A long, largely hydrophobic helical surface edged with charged residues sets a binder two tasks: covering nonpolar side chains of varied shape, and accommodating the charges beside them. The chaperone modulatory protein CbpM from Azospirillaceae presented such a site, here paired with a three-helix minibinder of 77 residues. All structures and binding effects described were computed, and none was measured.

The target sequence was: MGTLTLLTLEAVCARFPDVGEQDIHWWVTQGWVRPDGPLAPEHAADWRFHPVDVARVALIRDLRHDMGVADDTLPLVLSLIDQVYSLRAALHGVAGVLDRLPPEVRQTVLAITEEVDPSGP

The starting binder sequence was: MNIEGMSEEELVEEFKEIVEEFKRRQEEVMNRIRDVFEEHGHSDEEIEKVFKDMRKIFEAEVKEFSPEVQKILLKIY

Co-folded model of the target and the binder:
């Protein structure tokens, strides 16, 4: 991340007017959003939301409000989505190694990941 | 195996295998997500919107890497 912009709970709710503070309290209690700070709800004024946390709020809002995913289905859906992010996080660990490889190796890896349209016959 | 003792060829082959396994596992989980949404009556358009939002989060996360590595990671997804 370049410049960190940390939002308070009040600022997050201002950005998403259809999401209330109690919704955010609930999502933090469930572990679906994990801001910096002591996570107990009585410490919500101390919570700080990184851009990734704000994106999580937006995702959960979209699931719940735009798609109408039932509250008792949210845990299953979010668990599966988190499995995708865990796979992506593991790949991010490998990406740091790529930055340290000789240029020839990076170009070979890029060729592996680039799919060119197959030649005609 | 000692990663620091690996030849350049061994490193490239290991990375290829990691990418292939990642693609396989991600597709499996994405299909399970789709199945859950379909079971609950959601359209393909709604499901693709969720996948697009998930990609936006990933795009924001990869910006810390060099442009060349960003290109590789975005191609993998």
């Amino acid at each position: 991340m370049g410049t960190l912009t940390l939002l308070t709970l009040e600022a997050v709710c201002a950005r998403f007017p259809d999401v209330g503070e109690q919704d955010i309290h609930w999502w933090v209690t469930q572990g679906w959003v994990r801001p910096d700070g002591p996570l107990a709800p009585e410490h919500a004024a101390d919570w700080r939301f990184h851009p990734v946390d704000v994106a999580r709020v937006a995702l959960i809002r979209d699931l719940r409000h735009d798609m109408g995913v039932a509250d008792d289905t949210l845990p299953l859906v979010l668990s599966l989505i988190d499995q995708v992010y865990s796979l992506r996080a593991a790949l991010h660990g490998v990406a740091g190694v790529l930055d340290r490889l000789p240029p020839e190796v990076r170009q070979t890896v890029l060729a592996i990941t680039e799919e060119v349209d197959p030649s005609g016959p | 195996m000692n990663i620091e003792g690996m030849s350049e060829e061994e490193l490239v082959e290991e990375f290829k295998e990691i990418v292939e396994e990642f693609k396989r596992r991600q597709e499996e989980v994405m299909n399970r997500i789709r199945d859950v949404f379909e079971e609950h009556g959601h359209s393909d358009e709604e499901i693709e919107k969720v996948f697009k939002d998930m990609r936006k989060i990933f795009e924001a996360e990869v910006k810390e890497f060099s442009p060349e590595v960003q290109k590789i990671l975005l191609k993998i997804y």

Each trial altered the template, the best design up to that point. Mutated residues always belong to the binder, and the residues they touch to the target.

The first trial made A60L in the binder's second helix, where alanine had no consistent contact with CbpM. The variant was predicted to bind much more tightly and became the template. Leu60 rested against the target's Pro51 and Val52, suggesting that the longer side chain covered a nonpolar patch beyond the reach of a methyl group.

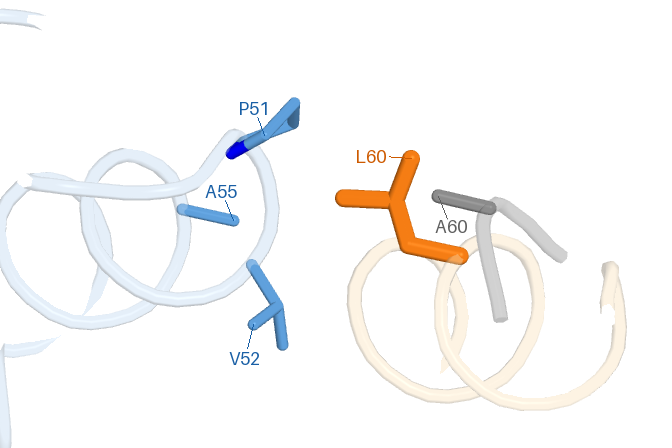
A60L beside Pro51, Val52 and Ala55, with the old side chain in gray, the new one in orange and target residues in blue. Only one of the repeated predictions is pictured each time, with dashes for its possible hydrogen bonds; the text follows the consensus of the predictions, so the two can differ.

In the third helix, I76K replaced an isoleucine lying against the target's Thr113. The predicted effect was strongly negative, and the mutation was dropped. The variant could not be placed reliably on CbpM, so its contacts were unknown, although bringing a charge into a partly buried position may have been costly.

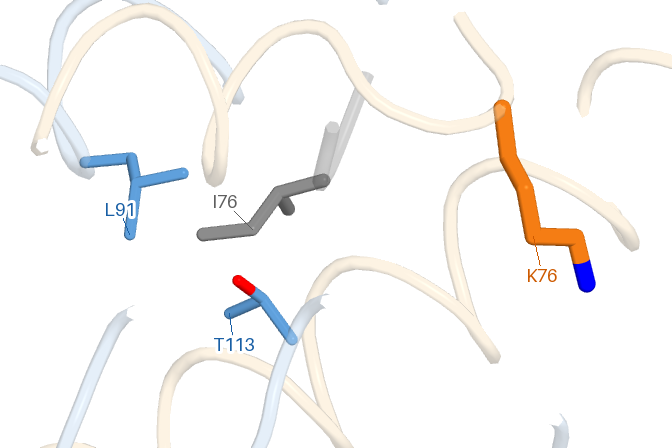
I76K near target Leu91 and Thr113, with the variant superimposed on the earlier design's pose.

The third trial combined V36A and K49R. Val36, in the first helix, had touched the target's Leu76, while Lys49, in the second, had formed a salt bridge with Asp62. The pair was predicted to be very harmful and was rejected. Both interactions disappeared, with Ala36 only grazing Leu80 and Arg49 scarcely reaching Asp66. Either loss could have mattered, and keeping the positive charge had not preserved the salt bridge.

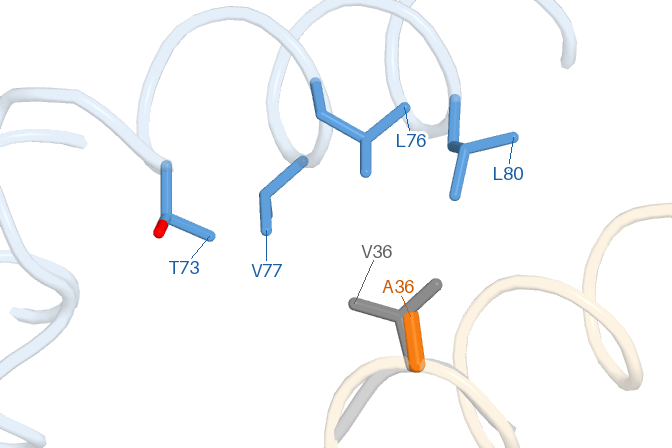
V36A among target Thr73, Leu76, Val77 and Leu80.

H40S and K71Y changed a first-helix histidine touching the target's Thr73 and a third-helix lysine touching Leu110. This variant was predicted to bind more weakly, so the template stood. Tyr71 still met Leu110, but Ser40 had no lasting partner, and the binder's Lys75 lost contact with the target's Glu114. Reduced packing was a plausible cause, though neither mutation was tested alone.

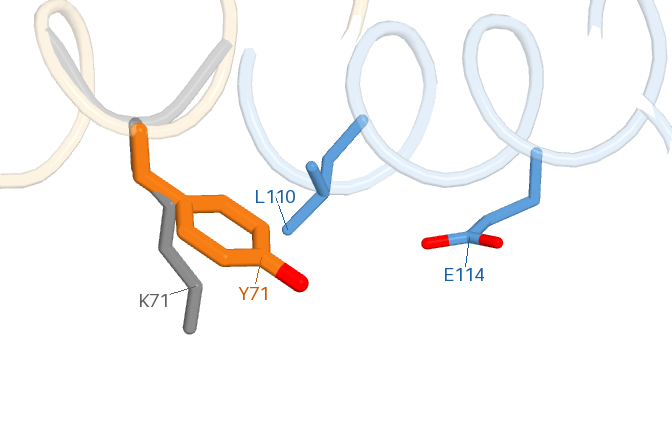
K71Y beside target Leu110 and Glu114.

F37W enlarged a first-helix ring that sat among the target's Leu63, Met67 and Val77. Binding was predicted to be much weaker, and phenylalanine stayed. No dependable bound arrangement emerged, leaving it a conjecture that the indole was too bulky for this cluster.

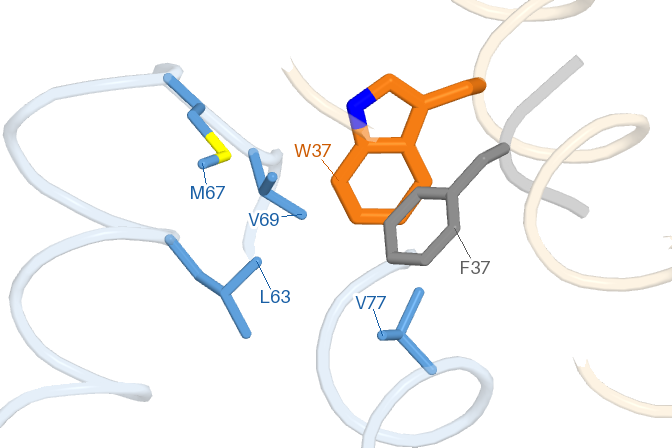
F37W with target Leu63, Met67, Val69 and Val77.

I72V shortened a third-helix side chain that contacted the target's Val109 and Leu110. The mutation was predicted to be harmless but brought no gain and was not kept. Val72 touched Leu110 and Thr113, while the binder's Val12 picked up Val109. Such local repacking may have compensated for the missing carbon.

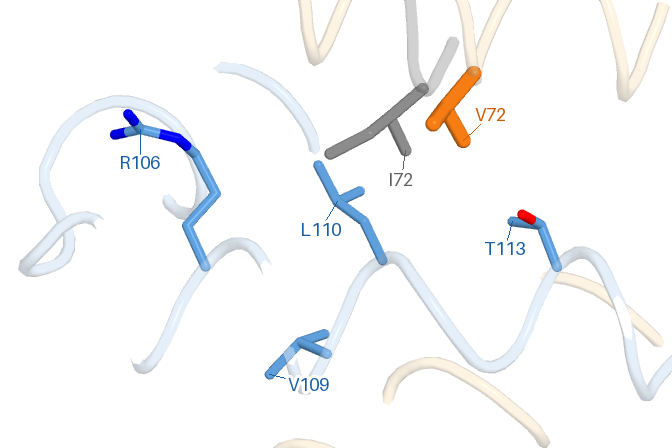
I72V near target Arg106, Val109, Leu110 and Thr113.

The seventh trial paired D53S with Y77F. Asp53, in the second helix, had lain near the like charge of the target's Asp62, and the terminal Tyr77 against Arg88. The predicted effect was strongly negative, and neither was retained. Phe77 contacted Arg88 and Leu91, whereas Ser53 only brushed Leu59, Asp62 and Tyr85. The binder's Lys49 also lost its salt bridge to Asp62, which may have outweighed any relief of repulsion, although removal of the tyrosine hydroxyl could have contributed.

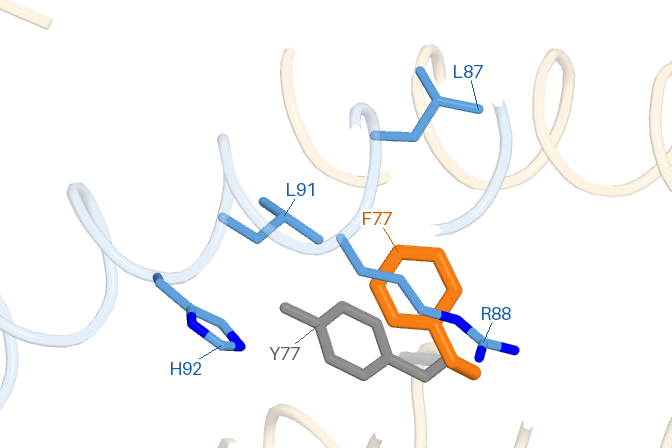
Y77F alongside target Leu87, Arg88, Leu91 and His92.

V19F and F37L both fell in the first helix. Val19 had lacked a regular partner, while Phe37 had met the target's Leu63, Met67 and Val77. Together they were predicted to be helpful, and both entered the template. Phe19 reached Val109 and Thr113, and Leu37 kept Met67 and Val77 while giving up Leu63. The binder's Phe15, Glu20 and Val29 also gained contact with Leu101, Val116 and Leu80, respectively. Broader coverage probably explained the benefit, which could be credited only to the pair.

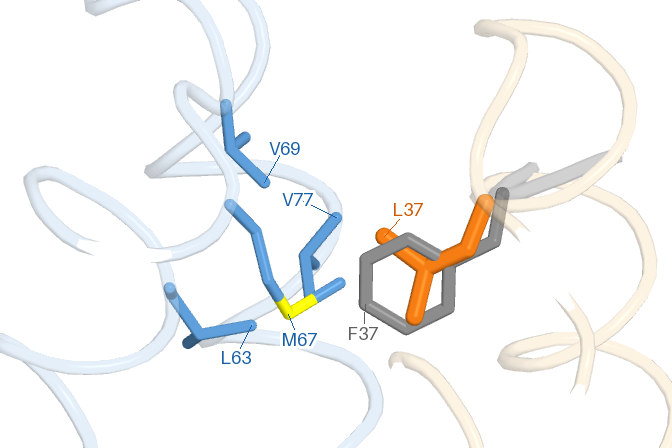
F37L with target Leu63, Met67, Val69 and Val77.

F19N then exchanged the ring lying on the target's Val109 and Thr113 for a small amide. The variant was predicted to bind far more weakly and was discarded. Asn19 made only glancing contact with Val116, and the recently added contacts of the binder's Phe15 and Glu20 vanished. This suggested that a large nonpolar group at position 19 supported the surrounding interface too.

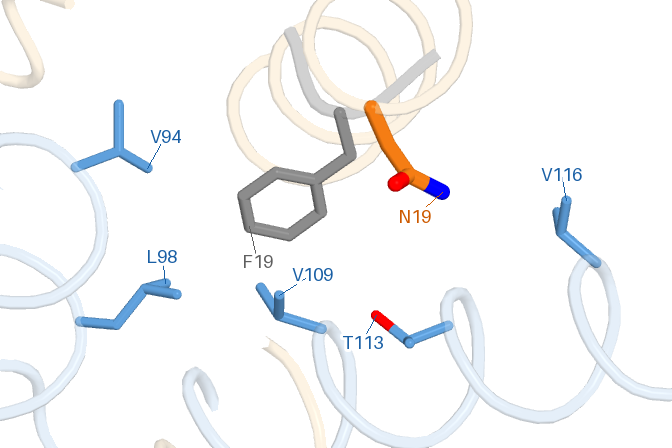
F19N amid target Val94, Leu98, Val109, Thr113 and Val116.

In the loop after the first helix, H42E replaced a histidine that touched the target's Met67 and Val69. It was predicted to be very harmful, and histidine remained. Glu42 retained only Met67, while the binder's His40 took up Val69. A carboxylate was probably ill suited to these nonpolar neighbors, which offered nothing to replace the water around its charge.

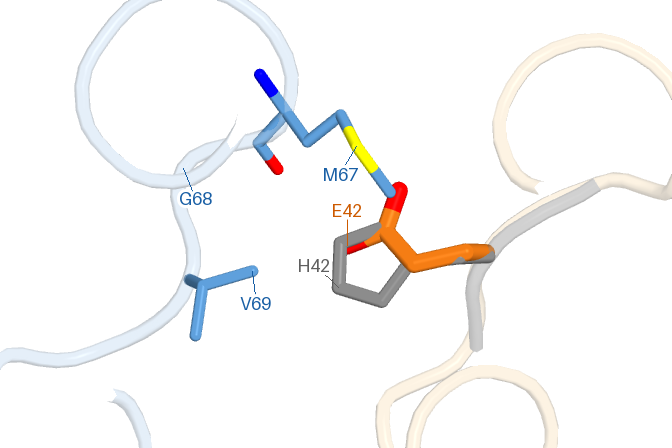
H42E next to target Met67, Gly68 and Val69.

The eleventh trial made F15V and M54W. Phe15, in the first helix, had contacted the target's Val94, Leu98, Leu101 and Val109. Met54, in the second, had touched Leu59, Ile81 and Val84, with a backbone hydrogen bond to Arg88. The pair was predicted to bind much more weakly and was set aside. With no trustworthy model of the complex, a cavity at position 15 and crowding at position 54 both remained possible explanations.

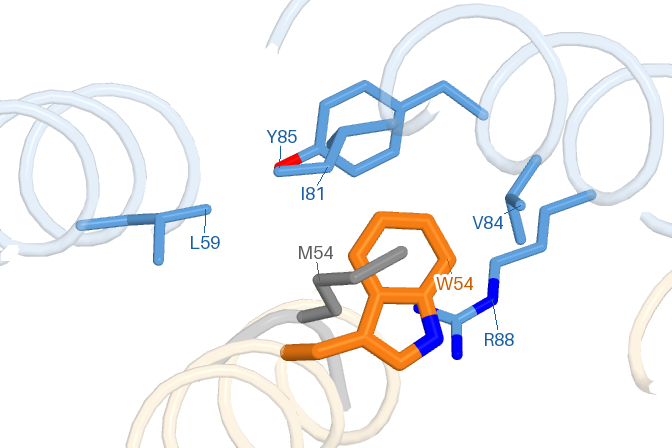
M54W among target Leu59, Ile81, Val84, Tyr85 and Arg88.

F58D put an acid in place of a second-helix ring that leaned on the target's Arg88. The predicted effect was positive, and the mutation joined the template. Asp58 stayed against Arg88 and formed a salt bridge with it, while the backbone of the binder's Tyr77 gained a hydrogen bond to the same arginine. Charge pairing apparently served this spot better than aromatic contact.

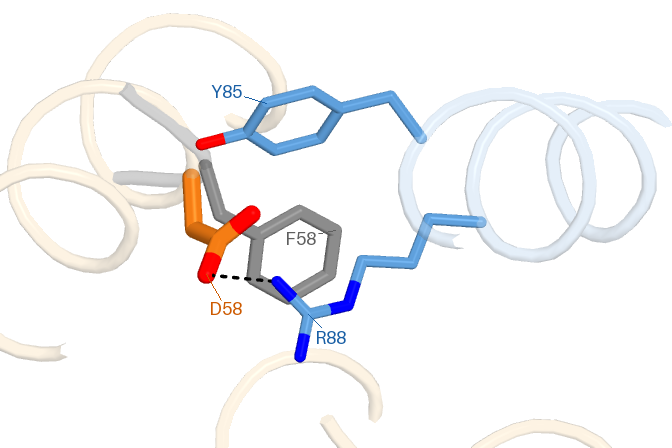
F58D beside target Tyr85 and Arg88.

S66Y altered the loop before the third helix, where serine was hydrogen-bonded to the target's Asp99. The mutation was predicted to be very harmful and was not adopted. Tyr66 nevertheless touched Leu98, Arg106 and Leu110 and made hydrogen bonds to Asp99 and Arg106. Elsewhere, the binder's Phe19, Phe22 and Met30 lost contact with Val109, Arg88 and Val84, respectively. Accommodating the ring may have shifted the binder at the expense of its first helix.

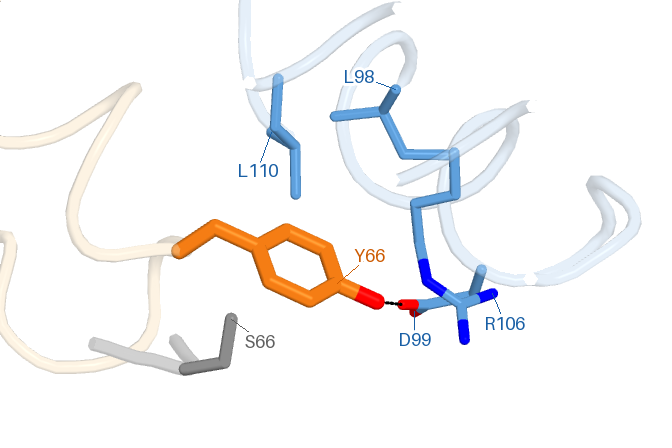
S66Y near target Leu98, Asp99, Arg106 and Leu110, with the old binder superimposed on the new pose.

Q26Y replaced a first-helix glutamine that hydrogen-bonded to the target's Arg88. Much weaker binding was predicted, leaving the template unchanged. Tyr26 also bonded to Arg88 and lay against it and Val84, but the backbone bond from the binder's Tyr77 to Arg88 was lost. The ring may have disturbed the polar network around the arginine, though the contacts did not fully explain so large a penalty.

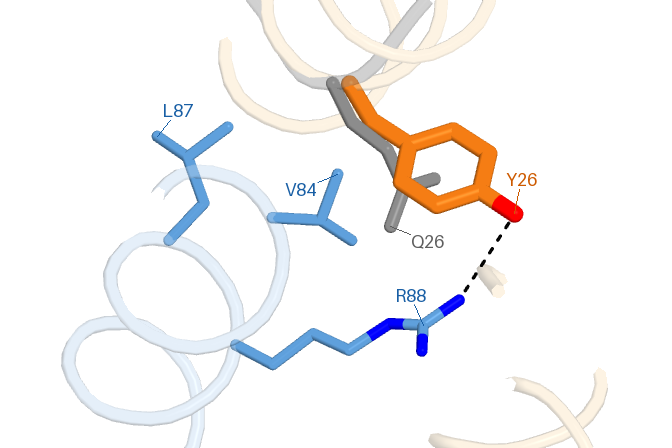
Q26Y with target Val84, Leu87 and Arg88.

D53E lengthened the second-helix acid that touched the target's Leu59 and sat near Asp62. The predicted effect was neutral, and aspartate was kept. Glu53 lay against Asp62, so the pairing of like charges persisted, which may be why little changed.

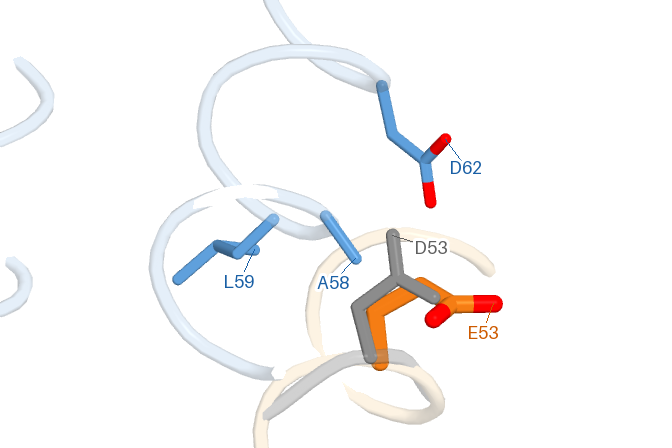
D53E near target Ala58, Leu59 and Asp62.

E8K and I33V were tried together in the first helix. Glu8 had touched the target's Val105 near the like-charged Glu104, and Ile33 had contacted Leu80 and Ile81. The variant was predicted to bind about as tightly as the template and did not replace it. Lys8 met Glu104 without forming a salt bridge, and Val33 kept both partners. Any benefit of the charge reversal may have been offset by losses elsewhere, including the salt bridge from the binder's Lys16 to the target's Glu115.

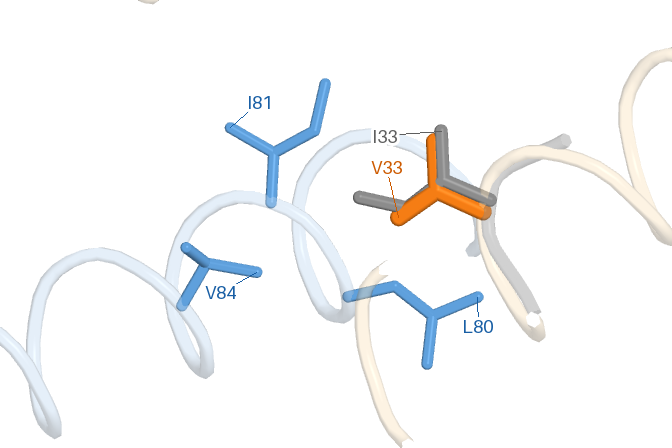
I33V against target Leu80, Ile81 and Val84.

I33T introduced a hydroxyl where isoleucine met the target's Leu80 and Ile81. It was predicted to be harmless, and the template stayed as it was. Thr33 only skimmed those residues, but the binder's Val36 gained contact with Leu80, perhaps making up the difference.

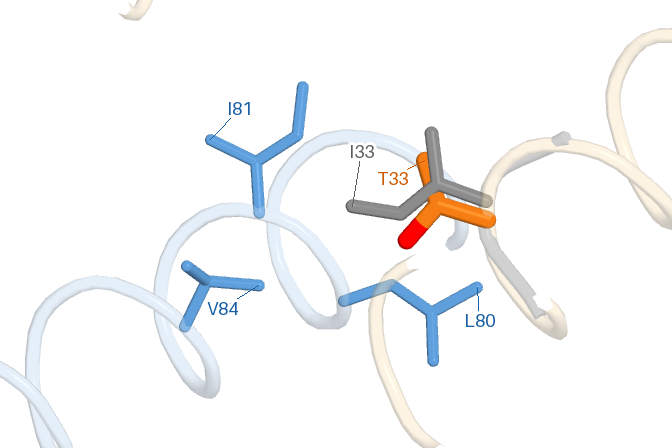
I33T against target Leu80, Ile81 and Val84.

I33L changed the branching of the same side chain over the target's Leu80 and Ile81. Predicted binding was essentially unchanged, and isoleucine was retained. Leu33 touched both residues, and the binder's Val36 again reached Leu80. This position seemed indifferent to the exact shape of a modest side chain.

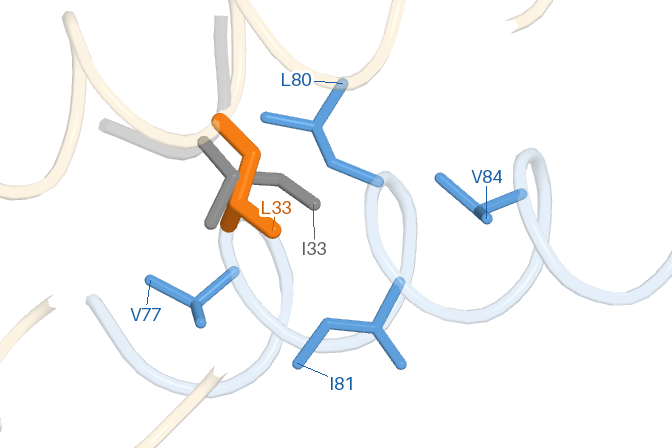
I33L with target Val77, Leu80, Ile81 and Val84.

The best design overall carried A60L, V19F, F37L and F58D. It was predicted to bind much more tightly than the starting binder, with a confidently modelled interface.

Its sequence was: MNIEGMSEEELVEEFKEIFEEFKRRQEEVMNRIRDVLEEHGHSDEEIEKVFKDMRKIDELEVKEFSPEVQKILLKIY

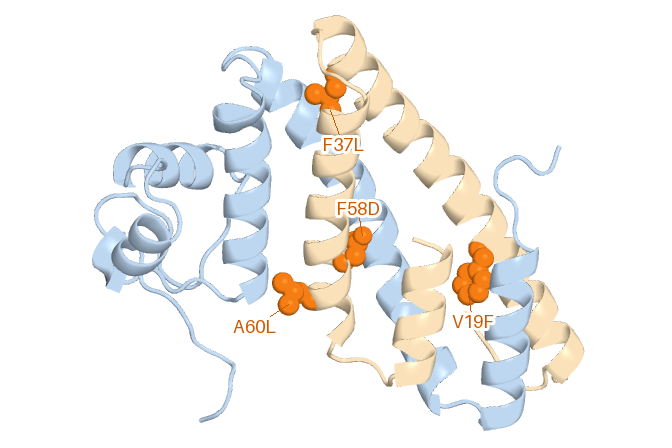
The whole final complex, with the target in pale blue, the binder in pale orange and side chains that differ from the start as orange spheres.

The predictions favored a binder that covered CbpM's nonpolar surface from end to end. That meant leucine at binder position 60 for the target's Pro51 and Val52, and phenylalanine at 19 for Val109 and Thr113, accompanied by leucine at 37 against Met67 and Val77. The binder's hydrophobic Ile76 was best preserved, as were Phe15, Val36 and Met54, although these three were changed only in double mutants. Among polar binder residues, the models favored Asp58 and Gln26 facing the target's Arg88, the small Ser66 bonding to Asp99 and, less certainly, Lys49 paired with Asp62.

Binder positions 33 and 72 tolerated modest changes, and 53 accepted either acid. The predictions argued against lysine at 76, glutamate at 42, a small polar group at 19, and added aromatic bulk at 26, 37 or 66. Overall, they favored larger side chains where nonpolar target surface lay just out of reach, and compact polar partners for the target's Arg88 and Asp99.